# Substitutions in a helical minibinder against a Fusarium protein

The starting design is a 64-residue minibinder with two helices joined by a loop, and modelling finds no reliable way for it to sit on its target. That target is a protein, or possibly one domain of a protein, from the Fusarium sambucinum species complex, listed as "Chromosome 3, complete genome".

Target sequence: MPTTSGTVSSFDGGNKITATFVVDGVQCTFNGSFDPPVGDFNSYDAKLDYSDIKQLTTQREFRGKVSSQNLIIDTNNGAKITSHSDKPISPVSQFSGRGSWEHS

Starting binder: QKDKDDEKKLAQKIRQIIIAIEAFLRNFLAFLAKNAGKDGKDGDDELRRQFKQFLKSILKVLLA

In silico complex, binder last:
Amino acid sequence: MPTTSGTVSSFDGGNKITATFVVDGVQCTFNGSFDPPVGDFNSYDAKLDYSDIKQLTTQREFRGKVSSQNLIIDTNNGAKITSHSDKPISPVSQFSGRGSWEHS
Amino acid sequence: QKDKDDEKKLAQKIRQIIIAIEAFLRNFLAFLAKNAGKDGKDGDDELRRQFKQFLKSILKVLLA
């Protein structure tokens, strides 16, 4: 299962996510909203697991979990974003949301 | 063909570094805007932590 490194940040009081990765020379950026909000979070060594760059297109629903210092996001079509923080993000919680991939 | 594969690997590393730089700068500017006119130990510690993580990610890409 291919993997690549990138970044994940939350913003707007933890309501929004932006995640950026490079896949086969293409920059793929995911922008979406958490439900419920997740605490402020920035990671510069997040990991994306995917099967095909076509998974990184259009609007996708996601579900995930914060487990103290770890964030896991699974999109509804099988892509997985993981990241680790040196500092606790929030209490253990589950979330869902929706976002869109853009290529540039 | 081998030279093209090496160029692709280098381009990938460069792109990964660039996106990390962009993310760090965006977060740094957001931090400055939120804390304009303030001095704070907690803010300085958070900024140092984020910079260290950013440097670790750059090193990881370079050593890969």

All structures and binding outcomes here are computed, and none has been checked by experiment. Each trial makes substitutions in the current lead, the best binder so far.

## Trial 1: R15T and N27S

For R15T with N27S, the predicted call is worse. Both shorten polar side chains on helix 1, and R15T also removes a positive charge. Neither design has a dependable pose, so contacts cannot explain the drop. The starting design remains the current lead.

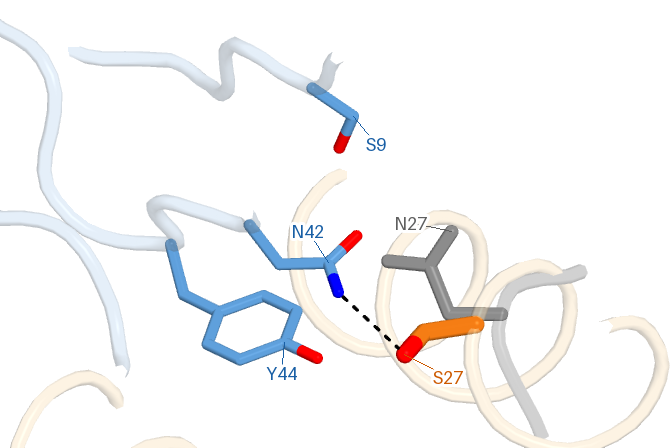
Binder substitution N27S with target S9, N42 and Y44, showing the old side chain in gray, the new one in orange and target residues in blue. These views use one predicted model apiece and draw its polar contacts as dashes; the text goes by what most predictions agree on, which may be fewer bonds.

## Trial 2: R15L, R26E and E46G

With R15L, R26E and E46G, the binder is predicted to grip the target worse. Two arginines leave helix 1, and a glycine may loosen helix 2, but the placement stays too uncertain to identify a cause. None is kept.

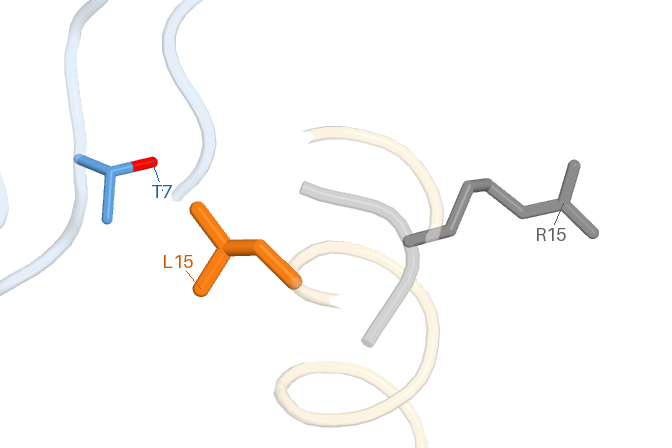
R15L with target T7, the old binder laid onto the new pose.

## Trial 3: E22R

The E22R mutant looks like a step backward in the prediction. It reverses a charge on helix 1, and there is still no trustworthy interface to interpret. The starting design stays.

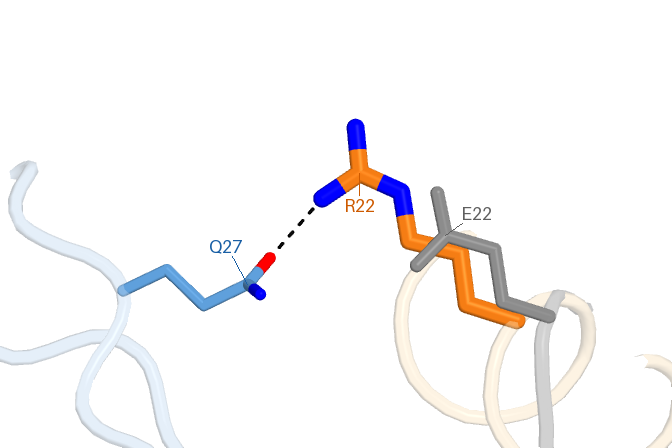
E22R with target Q27.

## Trial 4: A20H and A30R

Variant A20H/A30R has higher predicted affinity than the current lead, and the binder now takes a definite pose. On helix 1, H20 rests against target G6, T7 and Y44 and hydrogen-bonds to the Y44 backbone, while binder R30 lies against target F11.

The longer side chains plausibly reach surfaces that alanine cannot, although their contributions are not separated. Both carry forward.

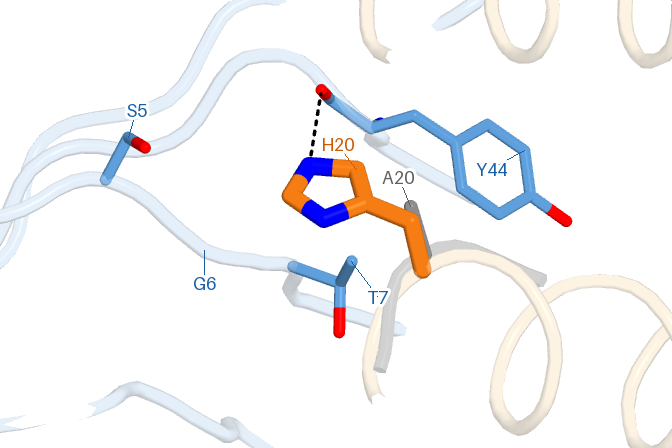
A20H with target S5, G6, T7 and Y44.

## Trial 5: I19E and F24Y

For I19E with F24Y, the computed call is far worse. In the current lead, binder I19 covers target T20, F21, V22 and Q27, and binder F24 meets target Y44. The variant has no settled position.

Burying a charge against that strand surface is a likely cost, though the added hydroxyl at position 24 may also interfere. Both are dropped.

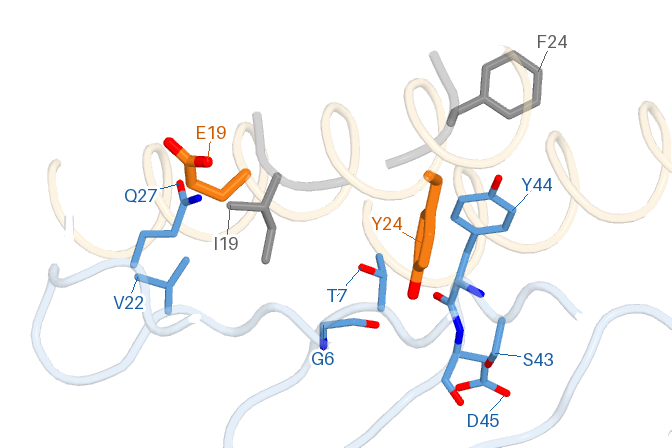
I19E and F24Y laid onto the earlier design's pose, with target residues including V22, Q27 and Y44.

## Trial 6: I19F

With I19F, the modelled grip is much worse. The isoleucine's fit around target T20, F21 and V22 gives way to an unresolved pose. Phenylalanine is also hydrophobic, so this single substitution suggests that size and shape matter here. Binder I19 stays.

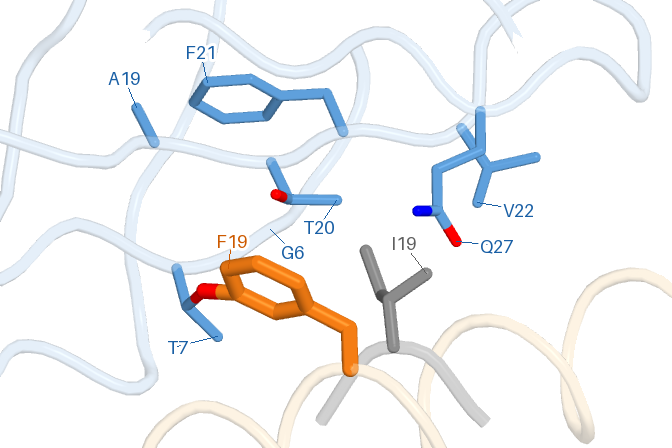
I19F with target residues including T20, F21, V22 and Q27.

## Trial 7: Q12E and Q53R

The Q12E/Q53R mutant looks like a large step backward in the model. Beforehand, binder Q12 hydrogen-bonds to the target backbone at V22 and G25, and Q53 on helix 2 does so at Y44 and H84. Afterward, the binder cannot be placed reliably.

Glutamate lacks glutamine's hydrogen-bond donor, and arginine may be too long for position 53. Either could be responsible, and neither is kept.

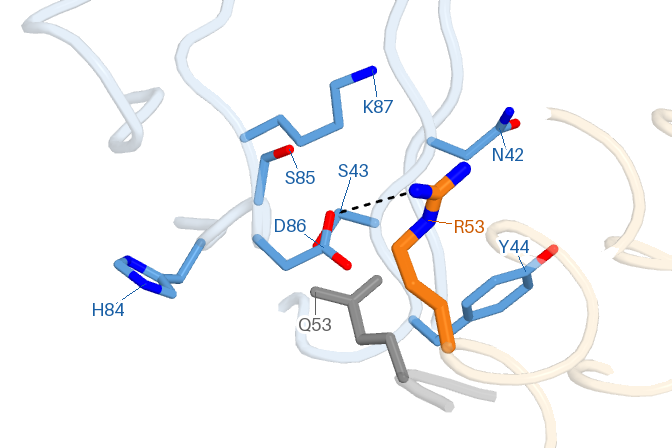
Q53R with target residues including Y44, H84 and D86.

## Trial 8: Q16E, E22R and F54M

Variant Q16E/E22R/F54M has higher computed affinity than the current lead. Binder E16 keeps the hydrogen bond to target S5 and the contact with V22, but loses the bond to T4. Position 22 still only grazes target Q27, and M54 takes over the contact with target Y44. Elsewhere, binder R49 gains a salt bridge to target D86 and contact with K87, while binder Q53 stops leaning on Y44.

The new salt bridge may help, but no single substitution earns the credit, and E22R alone was unfavorable in the starting design. All three carry forward.

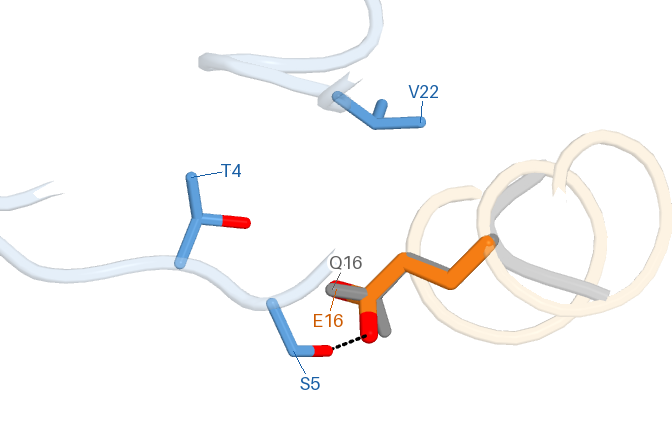
Q16E with target T4, S5 and V22.

## Trial 9: H20I

For H20I, the predicted call is better. Isoleucine stays against target T7 and Y44, giving up histidine's G6 contact and backbone hydrogen bond. Binder Q12 also loses its bond to target G25, and binder E16 loses its S5 bond and V22 contact.

The lost contacts do not account for a gain. A compact nonpolar side chain may simply suit the threonine methyl and tyrosine ring better, at less cost in shedding water. I20 joins the current lead.

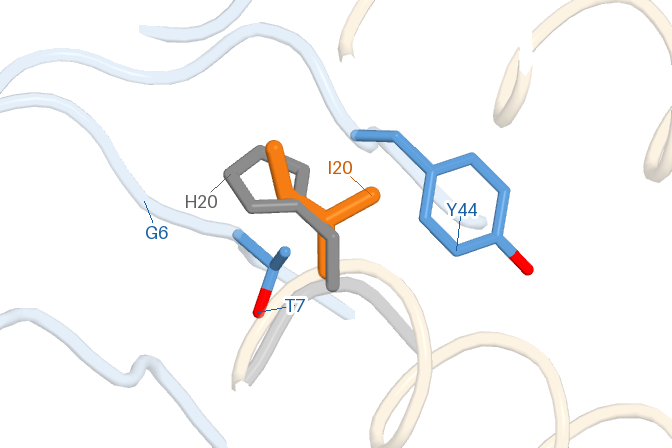
H20I with target G6, T7 and Y44.

## Trial 10: Q12S, N27D and S57Y

With Q12S, N27D and S57Y, the binder is expected to grip far worse, and its pose becomes uncertain. In the current lead, Q12 hydrogen-bonds to target T4 and the V22 backbone, N27 to target S9, N42 and Y44, and S57 to the Y44 backbone.

Serine may fall short of its partners, aspartate cannot donate hydrogen bonds as asparagine does, and tyrosine may crowd target Y44. The set is discarded.

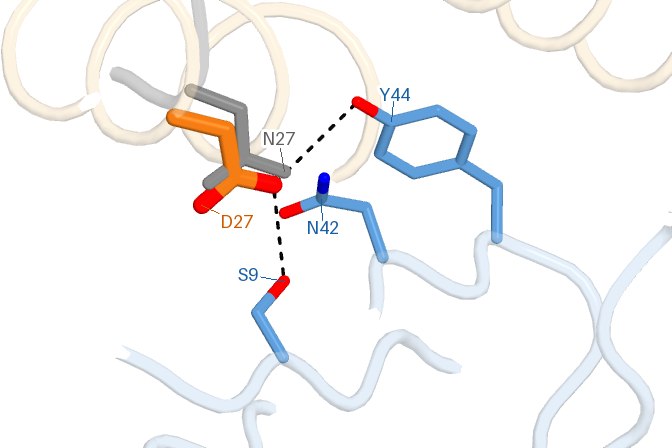
N27D with target S9, N42 and Y44.

## Trial 11: E16A, A23G and R49E

The E16A/A23G/R49E mutant looks like a major predicted setback. Before the change, binder E16 hydrogen-bonds to target T4, A23 nestles against target T7 and Y44, and R49 pairs with target D86. No credible pose remains afterward.

Possible costs include the missing hydrogen bond, a more flexible helix and repulsion between binder E49 and target D86. The current lead stands.

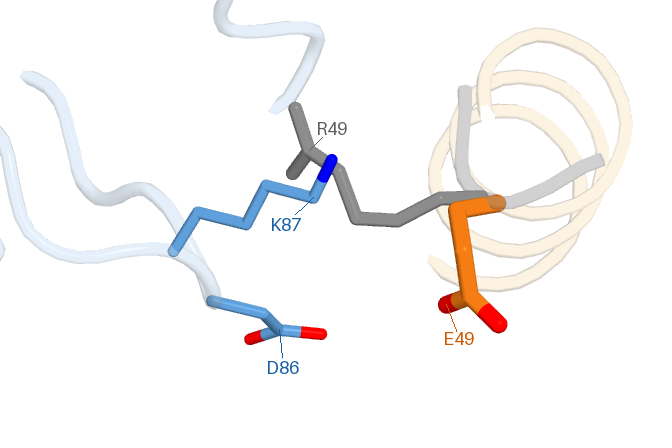
R49E with target D86 and K87.

## Trial 12: N27L and M54F

Variant N27L/M54F has much lower predicted affinity than the current lead. Binder L27 still touches target N42, but the hydrogen bonds to S9, N42 and Y44 are gone. Binder E16 and R26 lose their bonds to target T4 and S9, respectively, and I20 leaves target T7.

Binder F54 meets target Y44 more fully than methionine does, so the lost amide at position 27 is the likelier cause, though it is not isolated. Neither substitution is kept.

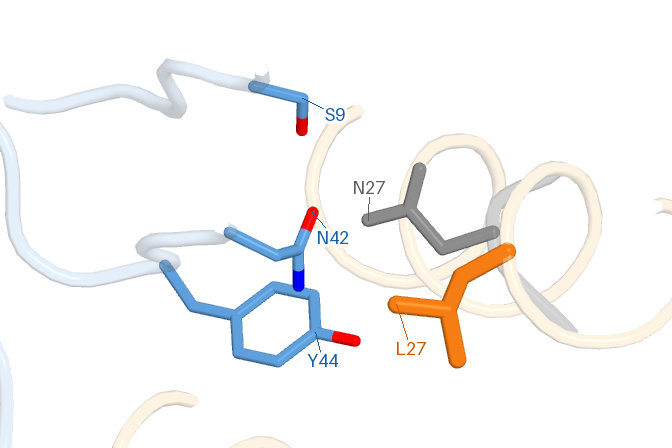
N27L with target S9, N42 and Y44.

## Trial 13: Q53S and S57G

The Q53S/S57G mutant looks like an improvement in the model. Position 53 loses its hydrogen bond to target D86 but now sits against both D86 and Y44. G57 gives up serine's backbone hydrogen bond and only brushes Y44. Meanwhile, binder M54 settles onto target Y44 and binder K60 onto D45, as R49 eases away from target K87.

Smaller side chains may let helix 2 seat more comfortably over this target loop. Both carry forward.

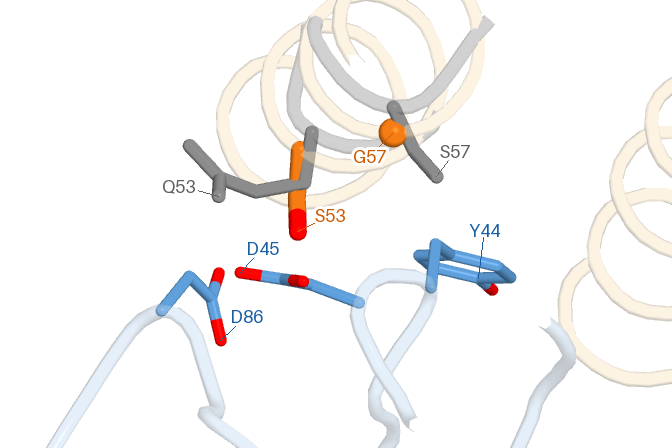
Q53S and S57G with target Y44, D45 and D86.

## Trial 14: E16Q and S53R

For E16Q with S53R, the computed call is far worse. Binder Q16 keeps the hydrogen bond to target T4 and shifts its contact from S5 to V22. R53 stays on target Y44 and forms a salt bridge with D86. However, binder Q12 and Q50 lose their bonds to target T4 and N42, respectively, and R49 no longer rests on D86.

The arginine may gain its salt bridge at its neighbors' expense, though E16Q could share the blame. Both are dropped.

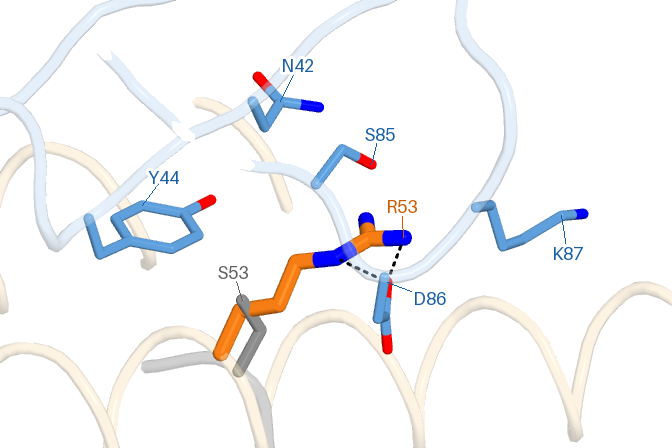
S53R with target residues including N42, Y44 and D86.

## Trial 15: R15L, I19V and G37N

With R15L, I19V and G37N, the predicted grip is about the same. Binder L15 covers target V22 and G25 as arginine does. V19 keeps target T20 but no longer reaches F21 or V22, and loop position 37 has no lasting contact in either form. Binder E16 picks up target V22, while R49 slips off D86.

These changes appear tolerated or offset one another. The current lead is unchanged.

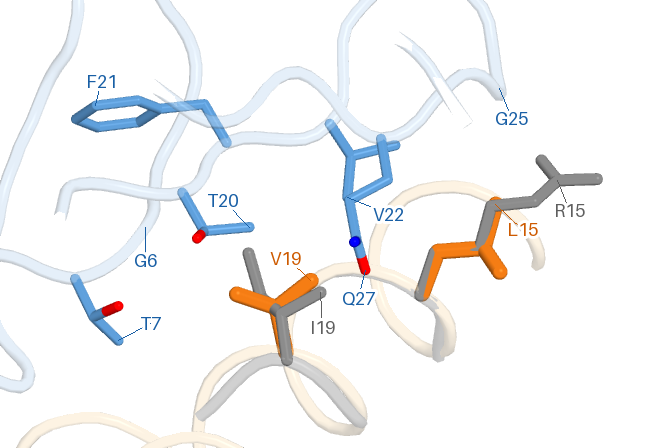
I19V and R15L with target residues including T20, F21, V22 and G25.

## Trial 16: K56R

The K56R mutant looks like a wash in the prediction. Neither side chain at this helix 2 position consistently meets the target, and the charge is conserved, which probably explains the indifference. K56 stays.

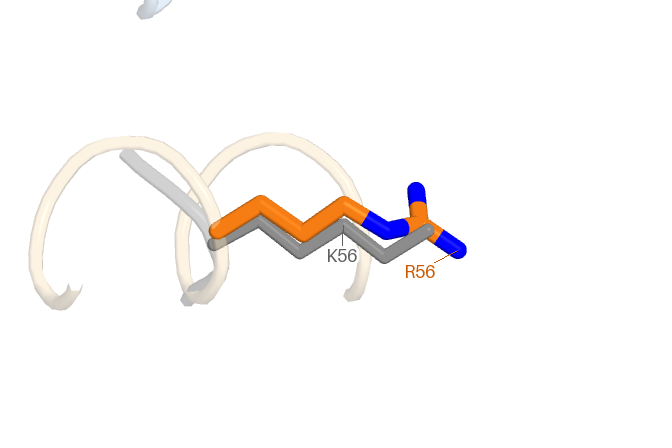
K56R, with no target residue close enough to be drawn.

## Trial 17: R15M, R30Y and M54V

Variant R15M/R30Y/M54V has far lower modelled affinity than the current lead. Binder M15 retains target V22 and G25, V54 retains Y44, and E16 gains V22. Y30, however, loses arginine's contact with target F11. The salt bridge from binder E46 to target K87 and the hydrogen bond from binder Q50 to target N42 also disappear.

Losing F11 may matter, and beta-branched valine may disturb helix 2, but the effects cannot be separated. None is kept.

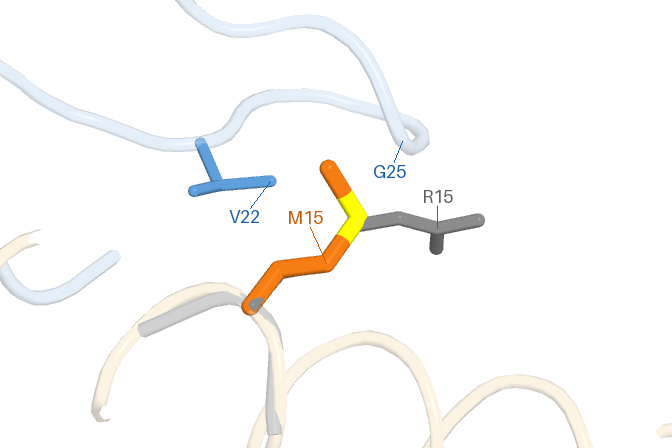
R15M with target V22 and G25.

## Trial 18: R26M, N27L and G57N

For R26M, N27L and G57N, the predicted call is far worse. In the current lead, R26 and N27 both hydrogen-bond to target S9, N27 also bonds to N42 and Y44, and G57 skims Y44. The variant finds no clear placement.

Methionine and leucine side chains cannot replace that polar network, and asparagine adds bulk beside the target loop. The set is discarded.

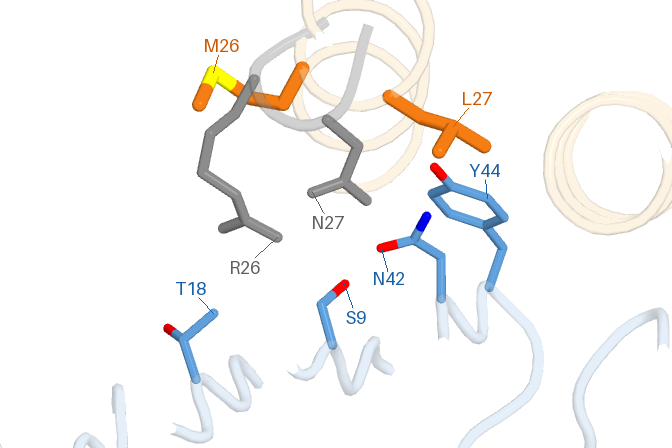
N27L and R26M laid onto the earlier design's pose, with target S9, T18, N42 and Y44.

## Trial 19: E46R and R49L

With E46R and R49L, the binder is predicted to grip worse. Position 46 loses its salt bridge to target K87 and makes no stable contact, while L49 hardly reaches target D86. Binder Q50 also stops resting against target N42.

The original residues offer opposite charges to target K87 and D86, and losing that match is a reasonable explanation. Both originals stay.

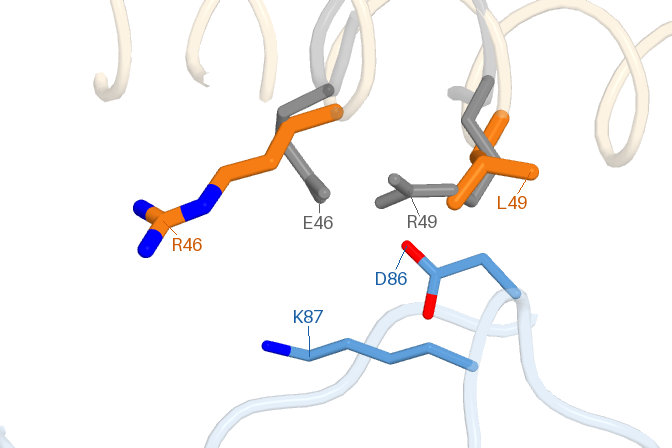
E46R and R49L with target D86 and K87.

## Carried forward: Q16E, A20I, E22R, A30R, Q53S, F54M and S57G

The best design overall comes from trial 13. It is predicted to bind far better than the start, with a confidently modelled interface.

Final binder: QKDKDDEKKLAQKIREIIIIIRAFLRNFLRFLAKNAGKDGKDGDDELRRQFKSMLKGILKVLLA

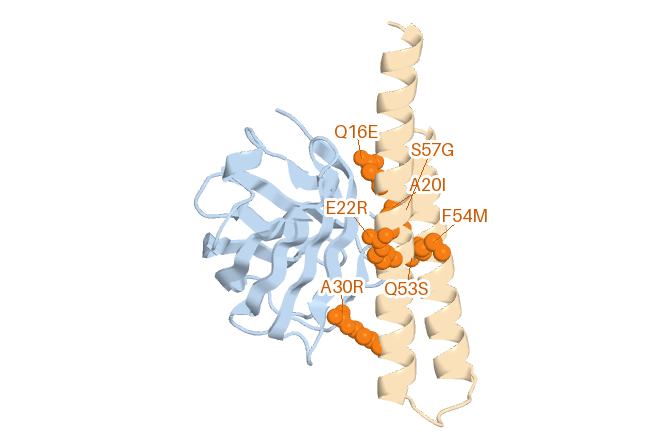
The whole final complex, with the target pale blue, the binder pale orange and side chains that differ from the start as orange spheres.

The predictions favor a binder that lays helix 1 along the target's strands and surrounds target Y44 with both helices. At the center, binder I19 meets target T20, F21 and V22, while binder I20, A23, F24 and M54 gather around Y44. Position 20 prefers isoleucine to histidine. Position 19 suits a branched aliphatic side chain: valine appears tolerated, phenylalanine is strongly disfavored, and glutamate is suspect.

Around that center, the predictions favor specific polar partners. Binder N27 offers an amide to target S9, N42 and Y44, supported by binder R26 and Q50. Every variant replacing N27 fares worse, though always with other substitutions present. Binder Q12 and E16 hydrogen-bond to target T4, and binder R30 reaches target F11. At the edges, binder K34, E46, R49 and K60 face opposite charges on target D40, K87, D86 and D45, respectively.

Small side chains are favored together at binder positions 53 and 57, whereas positions 37 and 56 seem to offer little. The changes to avoid, on these predictions, are added bulk at 19, 53 or 57, loss of hydrogen-bond donors at 12 and 27, and reversed charges opposite target D86 and K87.